Side-chain changes in a nanobody against glucose 1-dehydrogenase

A phenylalanine on a helix of bacterial glucose 1-dehydrogenase was the landmark of this site, with side chains from the nanobody's CDR2 and CDR3 gathered around it. The structures and binding effects described here were all computed, and only experiments could confirm them.

Target sequence: MSEESHRVRFAGKHVLITGGARGIGLEIASQFAREKAIISLFDTHRQNLAAAAEKIAATGIKVYTYQVDVSNRQQVLEAVERVEATAPIDVLINNAGIGRETPFLEITEKEWKEILDVNLTGMFYVAQAVCRYMYSRKKGVVVNMGSKNGLDGEYGYAHYNASKGGVIMLTKTMALEFAHIGIRVNAVCPGYIQTPMSMEIDPPEFTQQFVDKYIPLNRAGSVEEVAPAFLFLASEESSFMTGQILILDGGQLAGQKPGNELLKK

Starting nanobody: QLQLVESGGGLVQAGGSMRLSCAASRNIINLAVGWHRQAPGKQRELVAKIYREIIYYADSVKGRFTISRDNTKNTVYLQMNSLKVEDTAVYYCAAHDIDFLELYWGQGTQVTVSS

This is the structural model for those sequences.
Amino acid sequence: MSEESHRVRFAGKHVLITGGARGIGLEIASQFAREKAIISLFDTHRQNLAAAAEKIAATGIKVYTYQVDVSNRQQVLEAVERVEATAPIDVLINNAGIGRETPFLEITEKEWKEILDVNLTGMFYVAQAVCRYMYSRKKGVVVNMGSKNGLDGEYGYAHYNASKGGVIMLTKTMALEFAHIGIRVNAVCPGYIQTPMSMEIDPPEFTQQFVDKYIPLNRAGSVEEVAPAFLFLASEESSFMTGQILILDGGQLAGQKPGNELLKK
Amino acid sequence: QLQLVESGGGLVQAGGSMRLSCAASRNIINLAVGWHRQAPGKQRELVAKIYREIIYYADSVKGRFTISRDNTKNTVYLQMNSLKVEDTAVYYCAAHDIDFLELYWGQGTQVTVSS
């Protein structure tokens, strides 16, 4: 096994990732596995969970999968109990989330509830269930998936932005309540991130026009660039960080992107 | 739930013009909306896409096809000029939000270009 460029920070640690069957969640799980963590995945899609387990098993690390809808409190309680019976959860990555663009006046009550139930209520259900065990042991780390949309507005995302703003406040409150026993709680707020699936849908010429207008680093981020922030916040390297937010947006929220005429090329 | 309905297809002579319409069941002003086509025995390919002021065209149709939209009618158009026999395909409207990539597909409309 090659370790020439990678640290092994999580050997013997048990990491639970919600929404771990694809996208950013799967990449987070994969990077933890490469650092020798035991992996447990929650997701709603049984087939995607099986594929994720096969991909991660190639690293030689045991992966446990659970079909769980995080918006269902009973499913969460039962699944967390089973995960804890396997091994104590050392790290919780609260990544499950959904989104949809709908103009404010067209958002139905059902759509509003669906988004909040997964992104905020479900995060609370998982965090509460896991943190009961972590609190009794006085040991654990929680990293919540935020978004640039928890920090800034965007047309058509009122429900999504409300949920992600809620995640930021939940992160801060949990951090304050758990700091005295050594449990740290932080969030990662990604900006515009492309996945392999998104690159099949949007041609490079289309994507470049979008990033040229909005992103100072002049490109989308990758899932491989987002996952390290979660590992850092889960590791001892961030031991003095709690209640904080890491923003990974290529500068999108830093301010007004300057025109090219102001920049020496 | 978003529904997309294509119309305007049919038979046209090579060199002719045709306009396809994609009517949406709700406001799509902030969605990326595209036209895809699938010729017999070929894979489906993206032909044109519009998101706000951003427009994309495949190389095979640049200069001949124009995508546009009328937000008051929740409709996206594909104006196809200088049609060639190789433009013969079923044309599908598809929409997705830029951040979450769930695709909504229409049922398709046949375009046949005769020589």

Numbering runs sequentially along each chain rather than by an antibody scheme. The phenylalanine, target Phe206, lay near Ile201, Asp202 and Phe210, while the target loops bearing Glu101, Tyr155 and Tyr157 met CDR1 and CDR3. Each mutant was made from the best design so far and compared with it.

Ile54Val, in CDR2, was predicted to impair binding. The isoleucine had rested against target Phe206, Gln209 and Phe210, and with valine the nanobody could not be placed confidently. Being one carbon smaller may have left this largely aromatic patch underfilled.

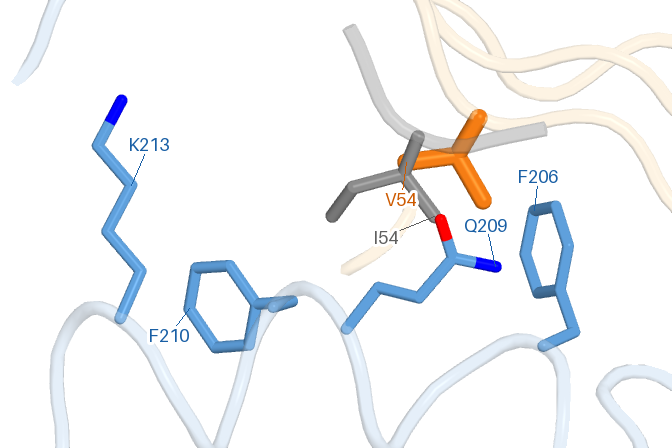
Ile54Val beside target Phe206, Gln209 and Phe210, with the old side chain gray, the new one orange and target residues blue. In every panel, a dashed line is a polar contact in that particular model; a bond that most other predictions lack is treated as absent in the text.

Ile54Thr was also predicted to impair binding, and gave no reliable pose. Threonine keeps the branched shape but, like valine, is smaller, suggesting that the patch needed isoleucine's full hydrophobic bulk.

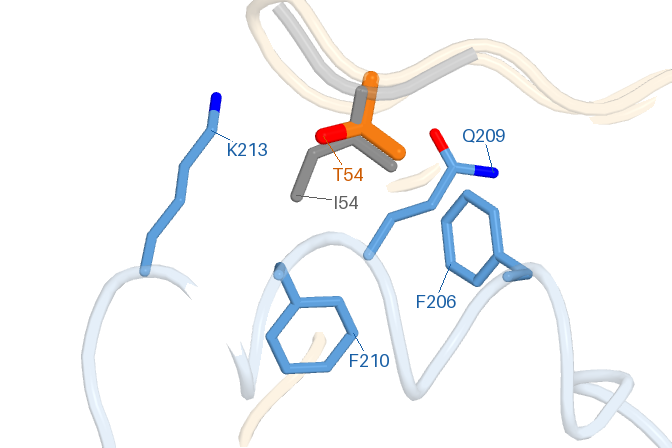
Ile54Thr beside target Phe206, Gln209 and Phe210.

In CDR1, Asn27Leu was predicted to impair binding. The asparagine had lain against target Pro103, its backbone hydrogen-bonded to Glu106. Leucine could in principle keep both contacts, and the mutant's placement was too uncertain to explain the loss.

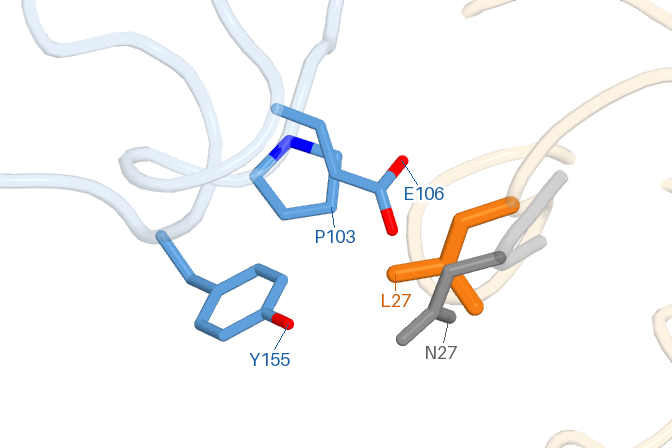
Asn27Leu near target Pro103, Glu106 and Tyr155.

The prediction for Arg26Gln, next door, was impaired binding. Arginine had donated a hydrogen bond to the backbone of target Glu101. The shorter glutamine might not reach that far, although there was no dependable model in which to check.

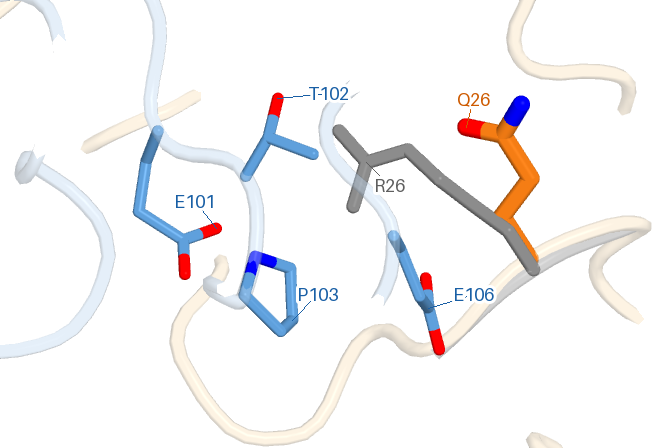
Arg26Gln laid onto the earlier design's pose, with target Glu101, Pro103 and Glu106.

Ile98Val, in CDR3, was predicted to impair binding. Isoleucine had touched target Phe206, and trimming it left the binding orientation unresolved. Reduced hydrophobic contact was a plausible cause.

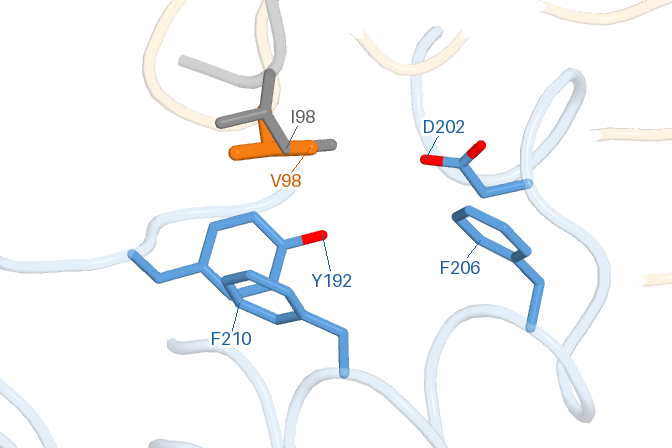
Ile98Val near target Tyr192, Phe206 and Phe210.

Ala32Phe, in CDR1, was predicted to impair binding as well. Alanine had only grazed target Phe206, and no convincing complex emerged with the added ring, perhaps because there was no room for it.

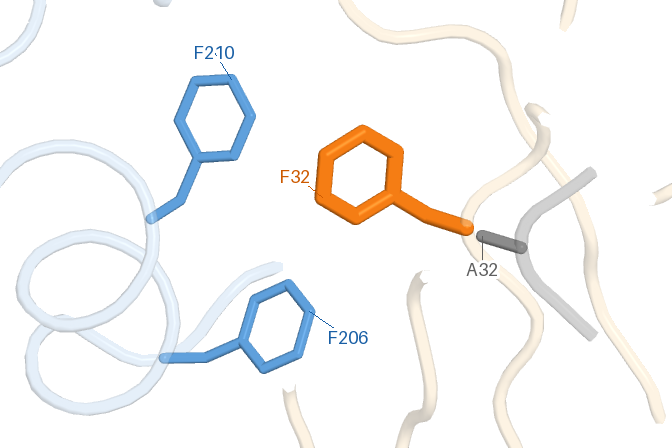
Ala32Phe beside target Phe206 and Phe210.

Asp99Pro, in CDR3, was predicted to improve binding and was carried forward. The aspartate had sat close to another negative charge, target Glu154, whereas proline lay against Tyr157. Relief of that repulsion probably helped, and proline may also have stiffened the loop. Binder His36 gained contact with target Ile201, and binder Phe100 with Ser198 and Ile201. In exchange, binder Glu53 and His96 lost some packing, and Asp97 lost its hydrogen bond to the backbone of target Glu101.

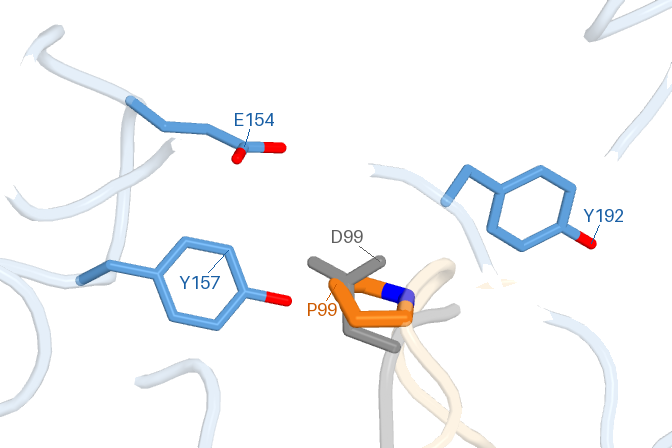
Asp99Pro near target Glu154, Tyr157 and Tyr192.

Arg52His, in CDR2, was predicted to improve binding further and joined Pro99 in the best design so far. Arginine had just brushed target Tyr214, and histidine made no consistent contact, so the local picture did not explain the gain. Farther away, binder Arg26 settled against target Pro103 and Glu106, and binder Asn27 hydrogen-bonded to Tyr155, while binder His36, Asp97 and Phe100 each lost some packing.

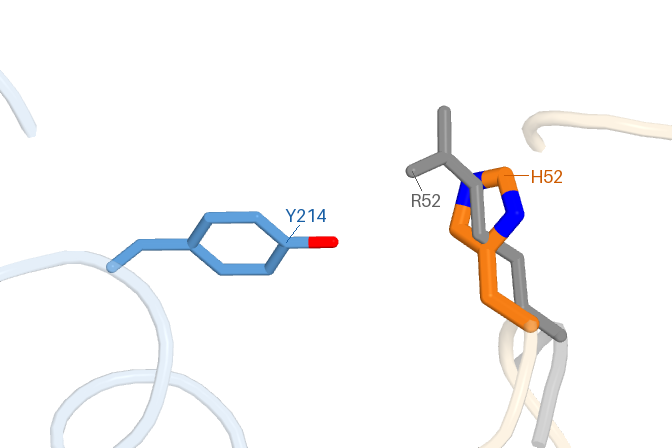
Arg52His beside target Tyr214.

Asn30His, in CDR1, was predicted to impair binding severely. Asparagine had fitted against target Glu101 and Tyr155 and hydrogen-bonded to the tyrosine's backbone. Histidine kept only the packing with Tyr155, and binder Glu53, His96 and Phe100 lost contacts too. The ring may have both broken the bond and unsettled the wider interface.

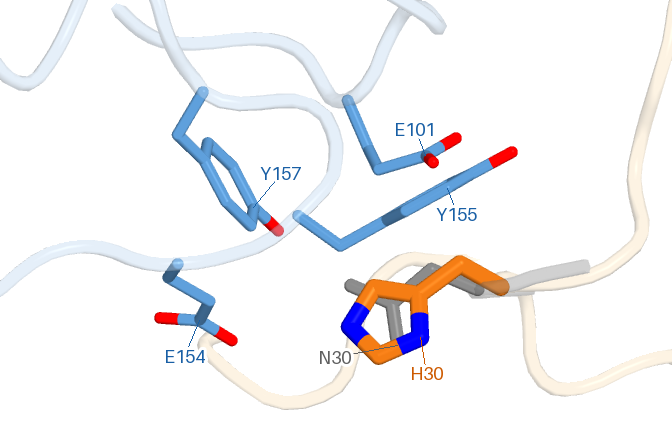
Asn30His near target Glu101, Glu154 and Tyr155.

Tyr104Phe, in CDR3, was predicted to leave binding essentially unchanged and was not kept. Tyrosine had only skimmed target Arg100, and phenylalanine found no steady partner, so the hydroxyl apparently contributed little in this design.

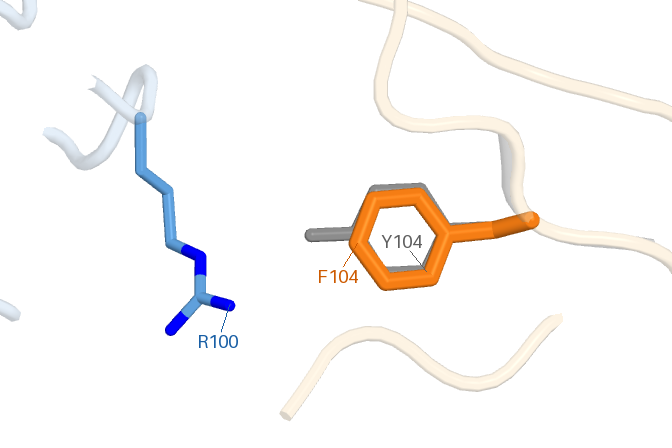
Tyr104Phe beside target Arg100.

With Glu102Asn, also in CDR3, binding was predicted to improve, and the mutation was kept. Glutamate had packed against target Arg100 and formed a salt bridge with it, whereas asparagine hydrogen-bonded to the backbone of target Gly99. Binder Tyr104 now bonded to Arg100, and binder Asp97 traded its bond to Tyr157 for one to the Glu101 backbone. The shorter, neutral amide seemed to allow a hydrogen-bond network that suited this target loop better than the ion pair.

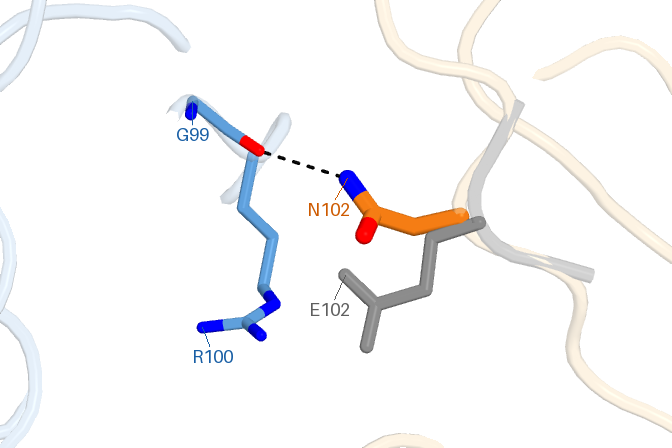
Glu102Asn beside target Gly99 and Arg100.

Ile98Asp was predicted to impair binding greatly. By now this CDR3 isoleucine lay against target Tyr192 and Phe210. Aspartate gave up that packing and put a negative charge near target Asp202, probably a double penalty that a new contact between binder Ala32 and target Phe206 could not offset.

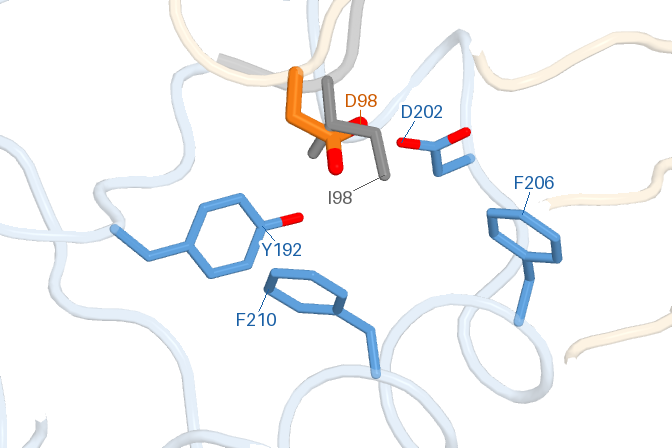
Ile98Asp near target Tyr192, Asp202 and Phe210.

Asn30Arg was predicted to impair binding. Arginine kept the packing with target Glu101 and Tyr155 and added a salt bridge to Glu154, while binder Ala32 met target Phe206. It lost the hydrogen bond to the Tyr155 backbone, however, which appeared to be worth more.

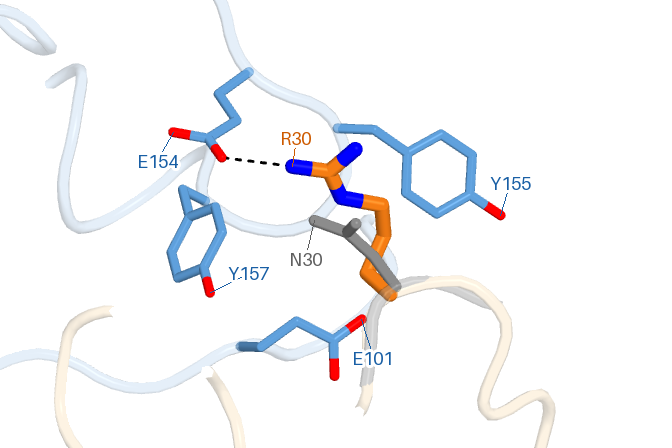
Asn30Arg near target Glu101, Glu154 and Tyr155.

Asn30Tyr, too, was predicted to impair binding. The ring spread across target Glu101, Pro103, Tyr155 and Gly156, but binder Asn27 and Ile29 lost contacts with Tyr155, and binder Tyr104 lost its bond to Arg100. Histidine, arginine and tyrosine all lacked the bond to the Tyr155 backbone, pointing to it as asparagine's likely advantage.

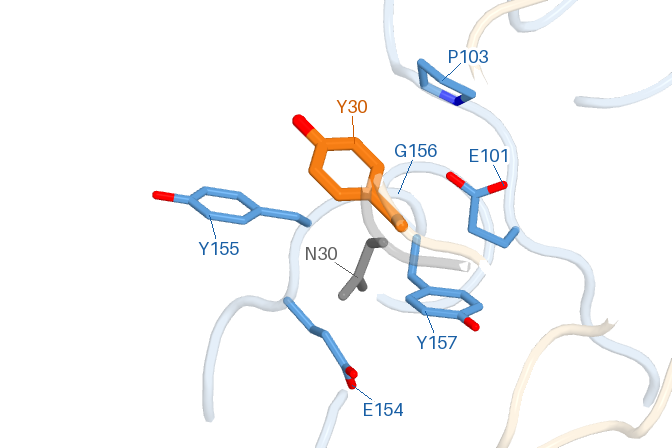
Asn30Tyr near target Glu101, Pro103, Tyr155 and Gly156.

In CDR3, Phe100Ile was predicted to impair binding. The phenyl ring had nestled against target Gly99, Tyr157 and Tyr160, whereas isoleucine turned to Ser198 and Ile201. Its neighbors shifted as well, with binder Pro99 moving from target Tyr157 to Tyr192 and binder Asp97 bonding to Tyr157 instead of the Glu101 backbone. A branched aliphatic group apparently could not replace a flat ring beside the tyrosines.

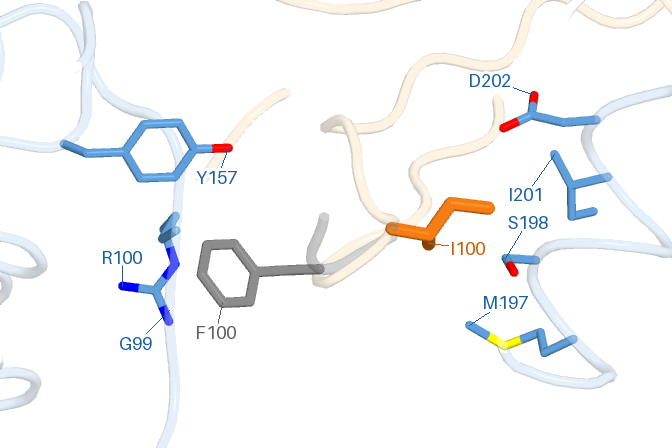
Phe100Ile near target Gly99, Tyr157, Ser198 and Ile201.

Impaired binding was also the prediction for Phe100Arg. Arginine left the tyrosines for target Met197 and Ser198, binder Pro99 and Asp97 switched partners in the same way, and binder Tyr104 lost its hydrogen bond. Both replacements abandoned the same patch, suggesting that aromatic packing held this part of CDR3 in place.

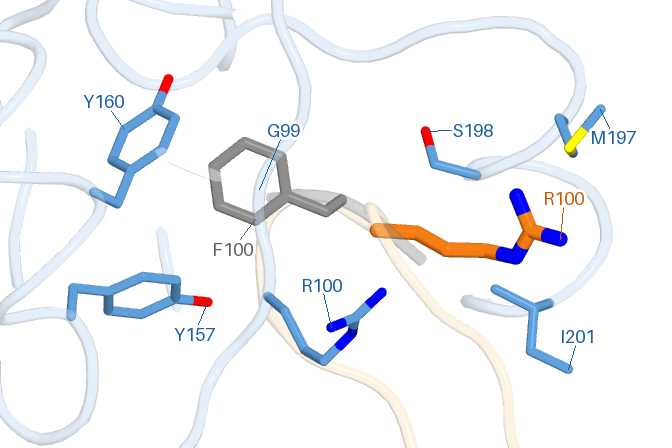
Phe100Arg near target Tyr157, Tyr160, Met197 and Ser198.

His96Ile, in CDR3, was predicted to impair binding severely. Histidine had leaned on target Ile201 and hydrogen-bonded to Asp202. An isoleucine side chain cannot make that bond and may have left the carboxylate short of a partner, though no trustworthy pose was available to show it.

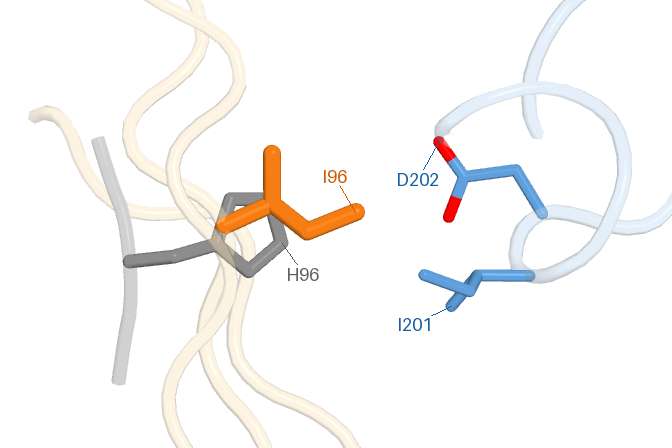
His96Ile beside target Ile201 and Asp202.

The best design overall was Asp99Pro + Arg52His + Glu102Asn. It was predicted to bind far better than the start, with moderate confidence in its modelled interface, where binder His52 now hydrogen-bonded to target Tyr214.

Final nanobody: QLQLVESGGGLVQAGGSMRLSCAASRNIINLAVGWHRQAPGKQRELVAKIYHEIIYYADSVKGRFTISRDNTKNTVYLQMNSLKVEDTAVYYCAAHDIPFLNLYWGQGTQVTVSS

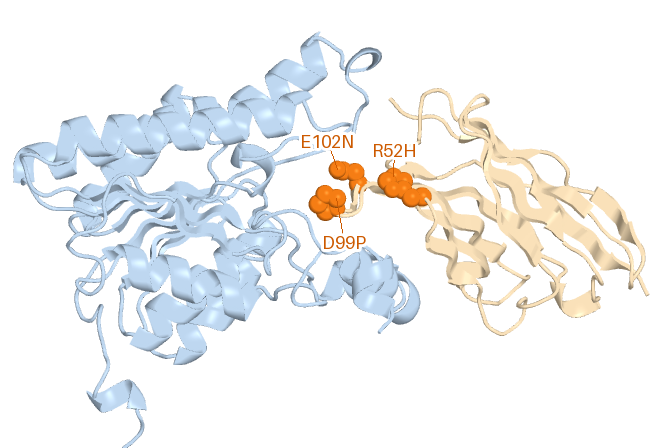
The final complex, with the target pale blue, the nanobody pale orange and the side chains that differ from the start as orange spheres.

The predictions favored a binder that covered the target's aromatic patches with closely fitted hydrophobic groups. That meant isoleucine at 54 and 98 around target Phe206, Phe210 and Tyr192, alongside the untested binder Tyr51 and Tyr56, and phenylalanine at 100 against target Tyr157 and Tyr160. They also favored precisely placed polar groups: binder Arg26, Asn30 and Asn102 bonding to the target backbone, binder Asn27 beside Pro103 and Tyr155, and binder His96 paired with Asp202. Proline was preferred at 99, near target Glu154, and histidine at 52 for less clear reasons. The changes they disfavored were acids at 98 or 99 facing the target's carboxylates, smaller side chains at 54 or 98, a bulky ring at 32, and giving up the hydrogen bonds at 30 or 96, even for a side chain that offered more packing or a salt bridge.